Biochemist: The target is a HIT family protein from an unclassified Rubrivirga, possibly just one domain of it.

Target sequence: MPDTIFDQIVRGEAPAHRVWEDDGFLAFLDTRPSRPGHVLLIPKEVPADGGDDVFALPPDVYAALWERARRLAGPIREAMDARRVGAVVEGFGVAHAHVHLIPLDDVGDLAPQAEEPVSHGELAAVAAKLRAAVEAAGV

Starting minibinder: MEFYVYSKGDGDEEAAVAALEEAEDDAEAYVEAFIEFVRENVDGEDSLDIYIDRLRNGEEKRYYVYAFFEDEDDDDEDWIELIVIED

In silico complex, binder last:
Amino acid sequence: MPDTIFDQIVRGEAPAHRVWEDDGFLAFLDTRPSRPGHVLLIPKEVPADGGDDVFALPPDVYAALWERARRLAGPIREAMDARRVGAVVEGFGVAHAHVHLIPLDDVGDLAPQAEEPVSHGELAAVAAKLRAAVEAAGV
Amino acid sequence: MEFYVYSKGDGDEEAAVAALEEAEDDAEAYVEAFIEFVRENVDGEDSLDIYIDRLRNGEEKRYYVYAFFEDEDDDDEDWIELIVIED
């Protein structure tokens, strides 16, 4: 099965603005965010069949994925000064299971992602803010 | 302690590794040596951006150093990256 960009990011073989990781999961910024602080949360390993679909993940990986989403949502909300964090699963971009965690003040903030990548400087500044909030929260 | 170098394209990885092998076996020393290597060896200094992500993966500390720069013949961005893993 061909690698995706997310497989490369997990292995460190491609850059990403990383926010948090543990042994099984990685969180990093979407370069075309719906809102500043739009995080992608992924399992580091996915099955060869159905690995592009969050709802087809093995039950233990599925449960662990959402537990990480729960733990990350608070720090993301606080760092971005948002009313809440929305979670979206749609799976049509990259064929690797991922959850979008998007800071929201209104339902309209789920608007389409930016057409062009945001600058590395902007992403780096947001990622640093998120990393500090995640660390302060003990995640 | 382990380090790895990756790039979009070729060539520079081996030279960077050689430069890093001269550094002390210390995460910050590898980071500093990599930044020095990139600033001395990457064309397009006006577009060179370097960022550092410091993360933990369990008990491991991970340093991701990204250098982004523009390739004159390609609309796509080029990059070279150092990963340092310290346990």

Structural biologist: All structures and binding effects here are inferred by computation rather than observed.

Biochemist: What comes of changing the binder's isoleucine 52 to aspartate, asparagine 57 to histidine and arginine 62 to lysine?

Structural biologist: Ile52 grazes target Arg131. Asn57 rests on the target's Glu21 and Asp22 and hydrogen-bonds to its Asp23 backbone, while Arg62 sits near the like-charged target Lys44. The step comes out far behind in the prediction. His57 still reaches Asp22 and Asp23, but the other two lose touch, and binder Asp53 loses its bond to the target's Arg18 backbone. The second strand may be seated less well.

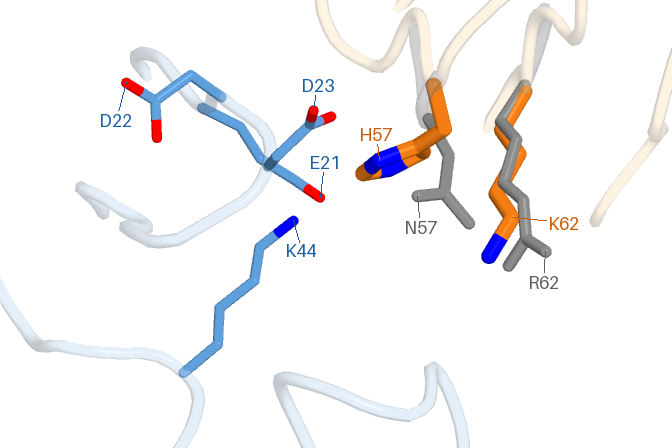
Asparagine 57 to histidine and arginine 62 to lysine near target Glu21, Asp23 and Lys44, with old side chains (overlaid on the new pose) gray, new ones orange and target residues blue. Here and below, any dashes link polar atoms that lie close in one sampled model; a bond that most other predictions lack is treated as absent in the text.

Biochemist: And isoleucine 52 to tyrosine, arginine 54 to glutamine, tryptophan 79 to leucine and isoleucine 83 to tyrosine?

Structural biologist: The first two brush target Arg131; Trp79 lies against target Ala14 and Pro15, and Ile83 against Gly12. The predicted effect is strongly negative. No reliable binding arrangement emerges, perhaps partly because leucine cannot cover that loop as tryptophan does.

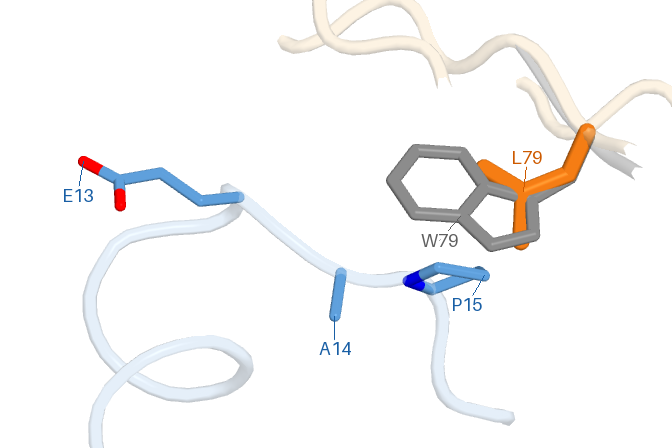
Tryptophan 79 to leucine, overlaid on the earlier pose, by target Ala14 and Pro15.

Biochemist: What about tyrosine 4 to arginine, tyrosine 51 to aspartate and aspartate 53 to alanine?

Structural biologist: Tyr4 has no lasting contact. Tyr51 lies along the target helix at His120, Gly121 and Ala124, bonding to the Gly121 backbone. Asp53 forms a salt bridge with target Arg131 and bonds to the Arg18 backbone. This comes out ahead in the prediction and becomes the working design.

Asp51 takes over the salt bridge and hydrogen-bonds to target His17, Ala53 nestles against Arg131, and Arg4 skims target Arg11. Binder Asp49 now meets His120 and Gly121, picking up the backbone bond. Removing the bulky ring plausibly lets two aspartates engage the helix, though no edit is isolated.

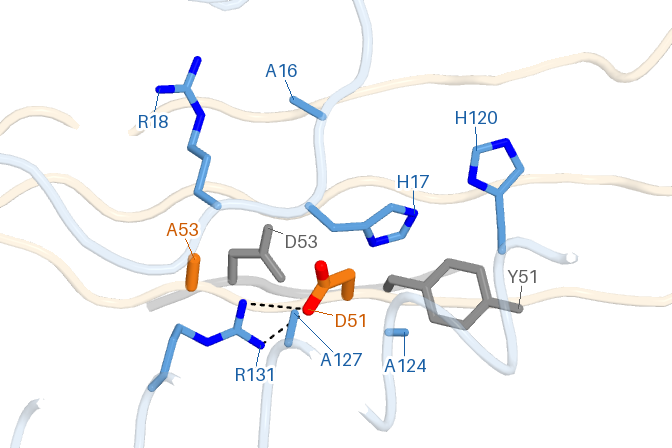
Tyrosine 51 to aspartate and aspartate 53 to alanine among target His17, Arg18, Ala124 and Arg131.

Biochemist: From there, aspartate 49 to isoleucine, isoleucine 50 to leucine and alanine 53 to arginine?

Structural biologist: Asp49 and Ala53 hold the contacts just described, and Ile50 grazes target Ala124. These edits are predicted to weaken binding greatly. The placement becomes uncertain; Arg53 would face target Arg131, so repulsion is one candidate cause.

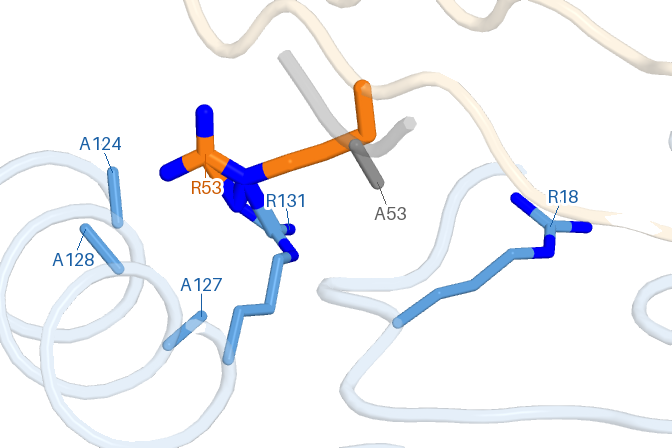
Alanine 53 to arginine near target Arg18 and Arg131.

Biochemist: How about alanine 18 to glutamate, glutamate 59 to lysine, tyrosine 66 to leucine and glutamate 81 to glutamine?

Structural biologist: The first two are off the interface. Tyr66 covers target Pro15 and Ala16, and Glu81 just reaches target Gly12 and Glu13. The predicted effect is positive, and all four edits join the working design.

Positions 18 and 59 stay out of contact, and Leu66 keeps the packing. Gln81 hydrogen-bonds to the Gly12 backbone, and binder Trp79 extends onto Glu13. An amide can donate a bond to a backbone carbonyl and avoids repelling Glu13, which may explain part of the gain.

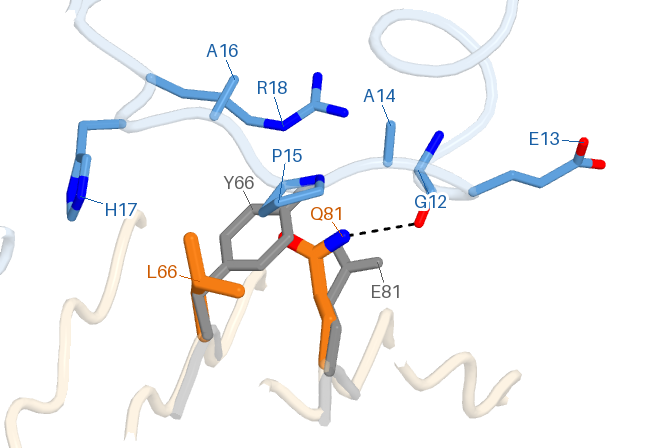
Tyrosine 66 to leucine and glutamate 81 to glutamine along target Gly12 to Arg18.

Biochemist: Take aspartate 49 to phenylalanine, aspartate 51 to tryptophan, alanine 53 to glutamine and tryptophan 79 to valine.

Structural biologist: The first three face the target helix, from His120 to Arg131, while Trp79 spans target Glu13 to Pro15. The variant falls far behind in the prediction, with no dependable docking. Large rings probably crowd the helix, and they cannot supply Asp51's salt bridge.

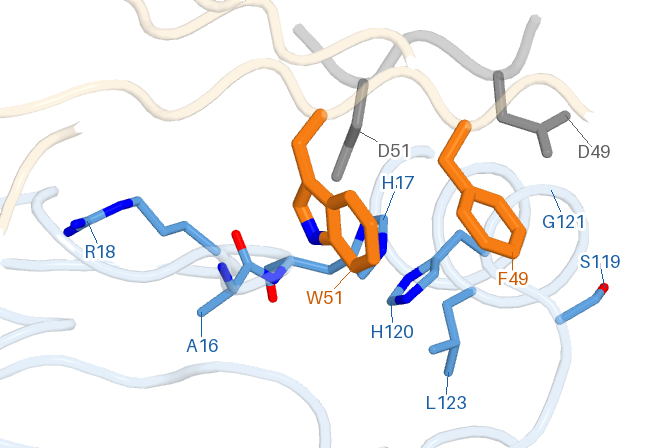
Aspartate 49 to phenylalanine and aspartate 51 to tryptophan, overlaid on the earlier pose, by target His17, His120 and Gly121.

Biochemist: What of tyrosine 6 to phenylalanine, alanine 29 to aspartate and asparagine 57 to serine?

Structural biologist: Tyr6 rests on target Gly12 and Glu13, and Ala29 makes no contact. Asn57 touches target Glu21 and bonds to Lys44 and the Asp23 backbone. Predicted binding is about unchanged, so the working design stays. Phe6 packs similarly, and Ser57 keeps Glu21 and Lys44, suggesting the Asp23 bond is dispensable.

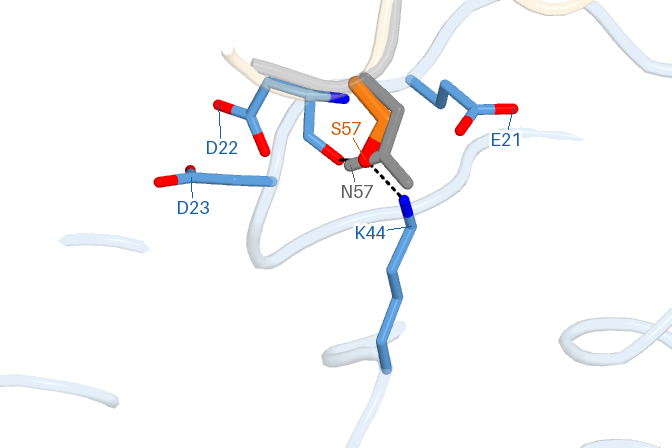
Asparagine 57 to serine beside target Glu21, Asp23 and Lys44.

Biochemist: Suppose we have tyrosine 6 to histidine, asparagine 57 to lysine, leucine 66 to methionine and phenylalanine 68 to serine.

Structural biologist: Tyr6 and Asn57 sit as before. Leu66 covers target Pro15 and Ala16, and Phe68 bridges target Pro15, His17 and His120. The combination is predicted to weaken binding. His6 bonds to the Gly12 backbone and Met66 reaches both histidines, but Ser68 retains only His120. Lys57 also trades hydrogen bonds for a like charge near Lys44, a likely cost.

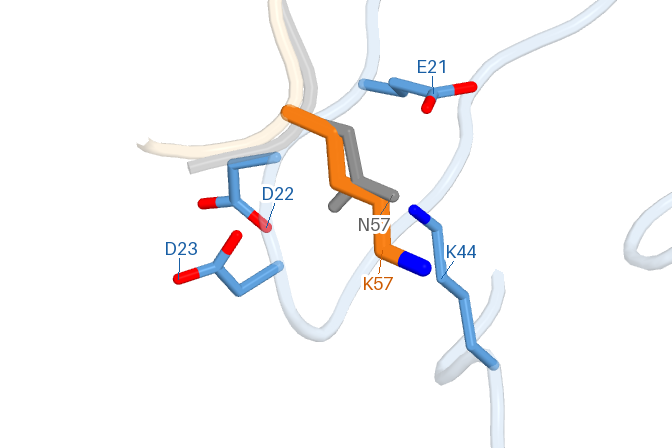
Asparagine 57 to lysine near target Glu21 and Lys44.

Biochemist: And aspartate 51 to histidine, isoleucine 52 to tyrosine, arginine 56 to valine and isoleucine 83 to tyrosine?

Structural biologist: Asp51 links target His17 and Arg131, with Ile52 adding a backbone hydrogen bond to Arg131. Arg56 skims target Glu21 and Asp22, and Ile83 rests on Gly12. The predicted effect is large and negative. His51 lies against target His120 and Ala124, the other replacements make only glancing contact, and binder Asp49 lets go. Losing these polar anchors probably matters.

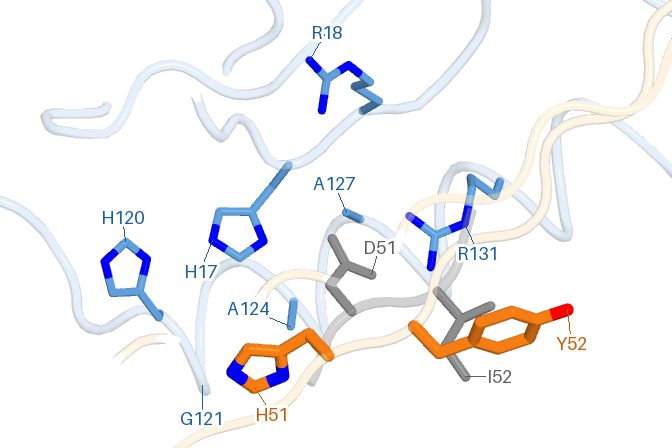
Aspartate 51 to histidine and isoleucine 52 to tyrosine by target His120, Ala124 and Arg131.

Biochemist: What happens with alanine 53 to threonine, leucine 66 to arginine and isoleucine 83 to leucine?

Structural biologist: These touch the target at Arg131, at Pro15 and Ala16, and at Gly12, respectively. In the prediction, the step comes out behind. Thr53 bonds to Arg131 and Arg66 to the Ala16 backbone, yet binder Asp51 loses target His17 and Leu83 makes only light contact. The new bonds seem to come at the expense of existing fit.

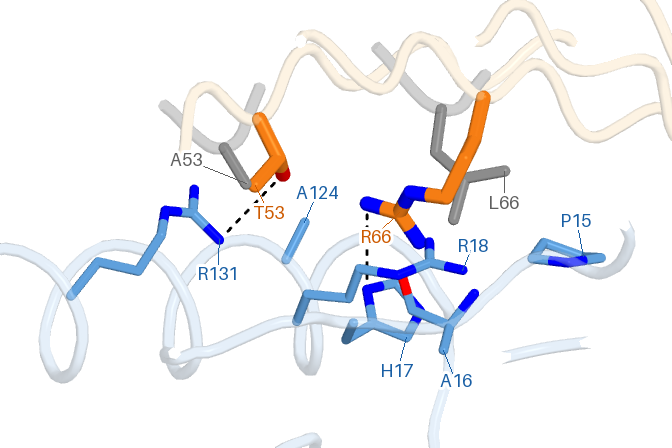
Leucine 66 to arginine and alanine 53 to threonine near target Pro15, Ala16 and Arg131.

Biochemist: Consider aspartate 49 to asparagine, aspartate 51 to isoleucine, asparagine 57 to glutamine and tyrosine 64 to aspartate.

Structural biologist: The aspartates grip the target helix, Asn57 bonds to target Asp23 and Lys44, and Tyr64 lies on target Arg18 and Glu21, hydrogen-bonding to the latter. Binding is predicted to weaken sharply, and no trustworthy complex forms. Ile51 cannot pair with target Arg131, and Asp64 may repel Glu21.

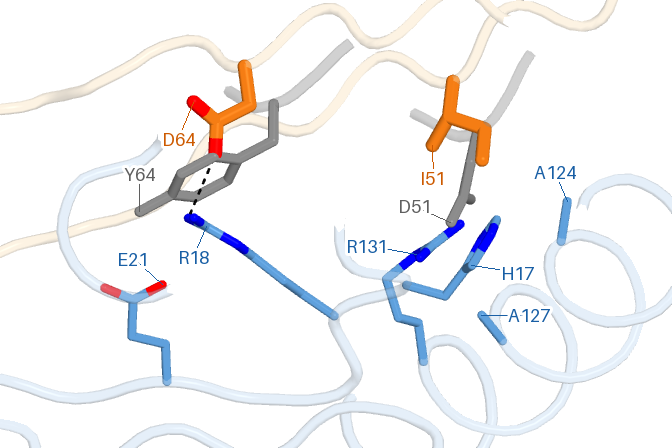
Aspartate 51 to isoleucine and tyrosine 64 to aspartate near target Arg18, Glu21 and Arg131.

Biochemist: How do tyrosine 6 to asparagine, glycine 58 to tyrosine, arginine 62 to threonine and phenylalanine 68 to leucine fare?

Structural biologist: Tyr6 covers target Gly12 and Glu13, and Phe68 meets target Pro15, His17 and His120. Gly58 and Arg62 lightly touch the target's Glu21 to Asp23 stretch. The result lands far behind in the prediction. None of the replacements keeps steady contact, and binder Asn57 detaches too. Losing two packing rings could contribute.

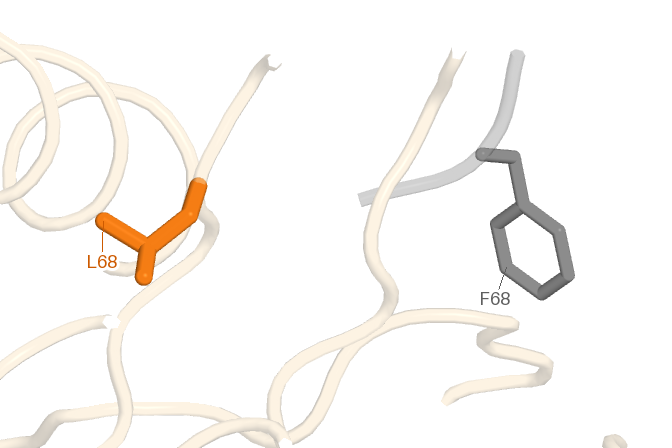
Phenylalanine 68 to leucine, with the old binder overlaid on the new pose and no target residue near enough to draw.

Biochemist: And arginine 56 to glutamine, asparagine 57 to threonine, phenylalanine 68 to alanine and glutamine 81 to tryptophan?

Structural biologist: The first two sit by target Glu21, Phe68 lies between target Pro15 and His120, and Gln81 bonds to target Gly12. The predicted effect is heavily negative, with the binding position unresolved. Alanine presumably leaves a gap where the ring was, and tryptophan may be too bulky at 81.

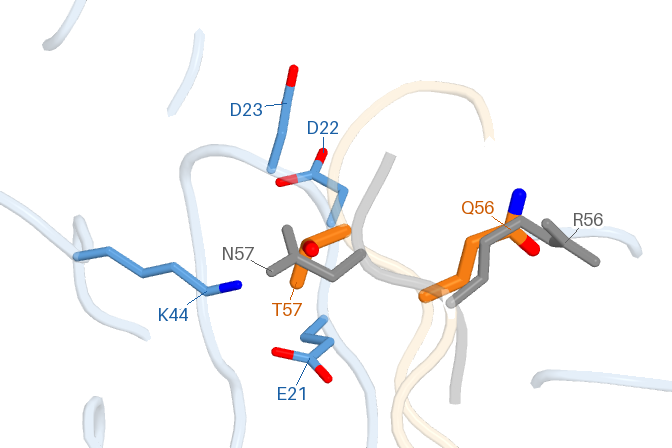
Arginine 56 to glutamine and asparagine 57 to threonine, overlaid on the earlier pose, by target Glu21, Asp22 and Lys44.

Biochemist: What about glycine 58 to tyrosine, phenylalanine 68 to glutamine and tryptophan 79 to lysine?

Structural biologist: Gly58 skims target Asp22 and Asp23, while the two rings flank target Pro15. This is predicted to weaken binding severely. No convincing placement appears, plausibly because flexible polar chains replace flat surfaces suited to a proline ring.

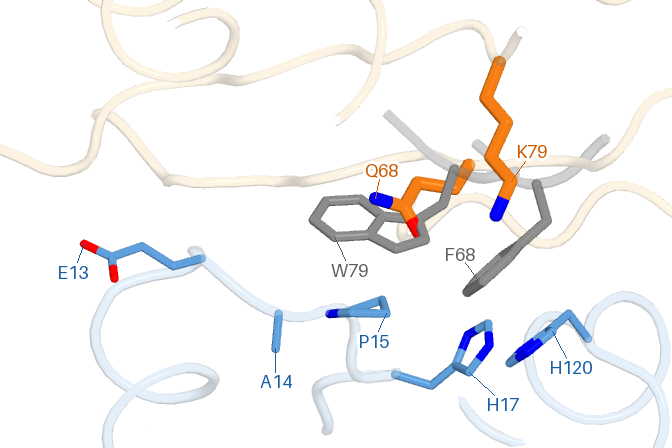
Phenylalanine 68 to glutamine and tryptophan 79 to lysine, overlaid on the earlier pose, around target Pro15 and His120.

Biochemist: Now aspartate 51 to serine, phenylalanine 68 to leucine and isoleucine 83 to tyrosine?

Structural biologist: Asp51 engages target His17 and Arg131, Phe68 target Pro15 and both histidines, and Ile83 target Gly12. The prediction puts this far behind. Tyr83 adds target Arg11, but Ser51 only brushes the helix and Leu68 keeps just His120. Extra contact at the edge apparently cannot offset those central losses.

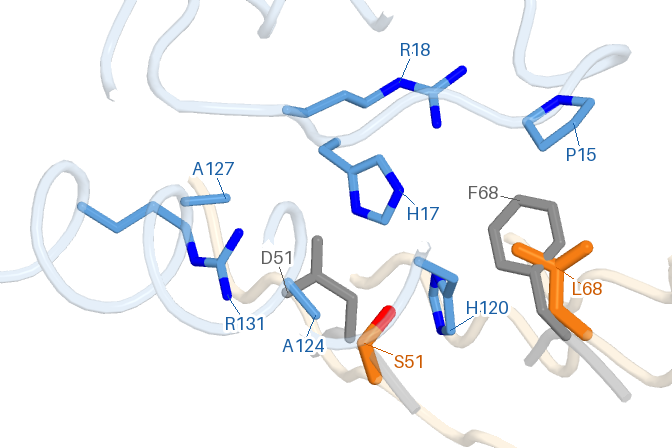
Aspartate 51 to serine and phenylalanine 68 to leucine near target Pro15, His17, His120 and Arg131.

Biochemist: What follows from tyrosine 64 to glutamate, leucine 66 to isoleucine and glutamine 81 to tyrosine?

Structural biologist: Tyr64 rests on target Arg18 and Glu21, Leu66 on target Pro15 and Ala16, and Gln81 bonds to target Gly12. The predicted effect is negative. Glu64 gains a salt bridge with Arg18 and Ile66 adds target His17, but Tyr81 loses contact. The binder shifts and its Asp49 leaves target His120, which may outweigh the gains.

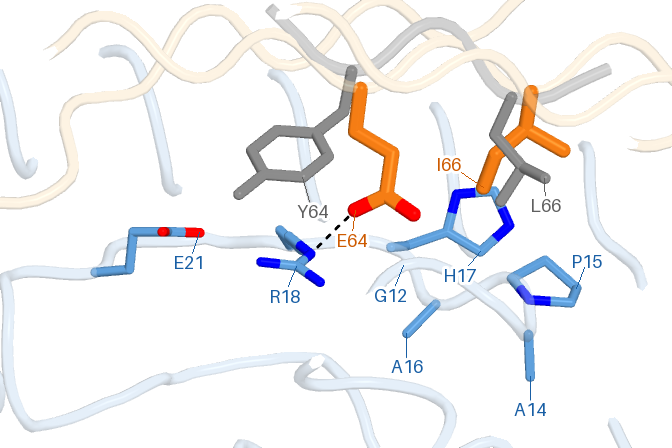
Tyrosine 64 to glutamate and leucine 66 to isoleucine by target Pro15, Arg18 and Glu21.

Biochemist: And leucine 66 to phenylalanine, glutamate 77 to aspartate and tryptophan 79 to glutamine?

Structural biologist: Leu66 and Trp79 cover the target's Glu13 to Ala16 loop, and Glu77 hydrogen-bonds to target His120. These come out behind in the prediction. Phe66 matches leucine's contacts, but Gln79 retains only Pro15, and Asp77 appears too short to reach His120.

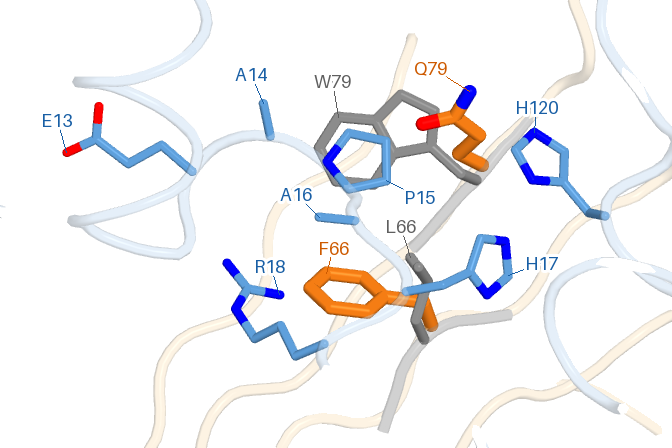
Leucine 66 to phenylalanine and tryptophan 79 to glutamine around target Glu13, Pro15 and Ala16.

Biochemist: Take glutamate 45 to alanine, aspartate 51 to tyrosine, alanine 53 to aspartate and leucine 66 to tyrosine.

Structural biologist: Glu45 has no contact. Asp51 and Ala53 meet target Arg131, and Leu66 meets target Pro15 and Ala16. The step, which restores three starting residues, is predicted to weaken binding. Asp53 regains its salt bridge and Tyr66 bonds to target Ala16 and His17, but Tyr51 takes over target His120 and Gly121 from binder Asp49. That supports the idea that the paired aspartates suit this helix better.

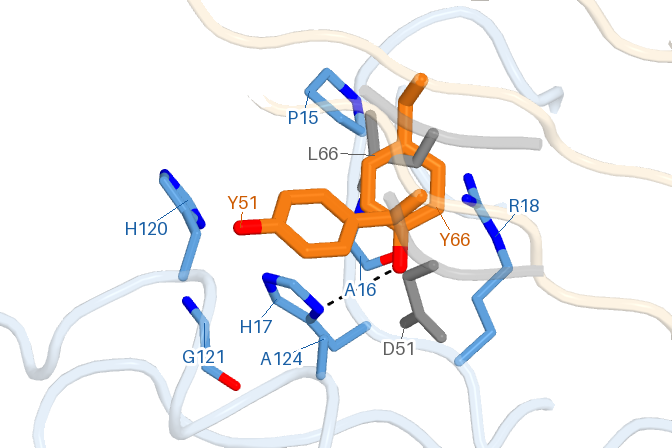
Aspartate 51 to tyrosine and leucine 66 to tyrosine near target Ala16, His17, His120 and Gly121.

Biochemist: What about tyrosine 6 to phenylalanine, aspartate 46 to threonine and valine 84 to isoleucine?

Structural biologist: Only Tyr6 touches the target, at Gly12 and Glu13. The predicted effect is roughly neutral, and the working design stands. Phe6 again keeps both contacts, so the hydroxyl seems unnecessary.

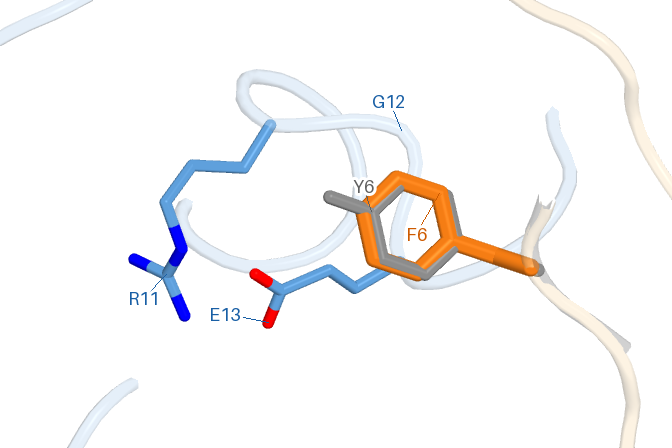
Tyrosine 6 to phenylalanine beside target Gly12 and Glu13.

Biochemist: Which design is best overall?

Structural biologist: The one carrying the edits of the third and fifth steps. It comes out far ahead of the start in the prediction, with a confidently modelled interface.

Its sequence: MEFRVYSKGDGDEEAAVEALEEAEDDAEAYVEAFIEFVRENVDGEDSLDIDIARLRNGKEKRYYVLAFFEDEDDDDEDWIQLIVIED

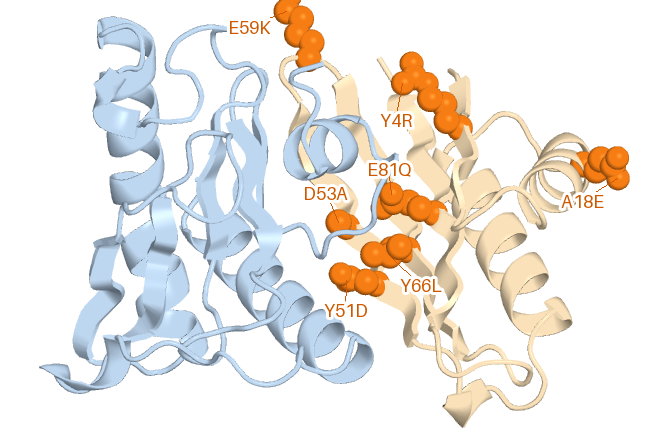
The whole final complex, target pale blue and binder pale orange, with side chains that differ from the start as orange spheres.

Biochemist: So what does this target want from a binder?

Structural biologist: Edits came in groups, so individual roles are inferred. Against the target helix, the predictions favor binder Asp49 at His120 and Gly121, Asp51 linking His17 and Arg131, a small Ala53, and the reach of Glu77 to His120.

Over the target's Gly12 to His17 loop, they favor nonpolar cover from binder Leu66, Phe68, Trp79, Ile83 and either tyrosine or phenylalanine at 6, with neutral Gln81 bonding to the backbone. Binder Leu55 and Tyr64 pack against target Arg18 and Glu21, and position 57 accepts a small polar residue, asparagine or serine.

The predictions argue against bulk at binder positions 49, 51 and 81, positive charge facing target Arg131 or Lys44, and giving up the rings at 64, 68 or 79. They also disfavor new hydrogen bonds or salt bridges that come at the cost of the two aspartates' hold on the target.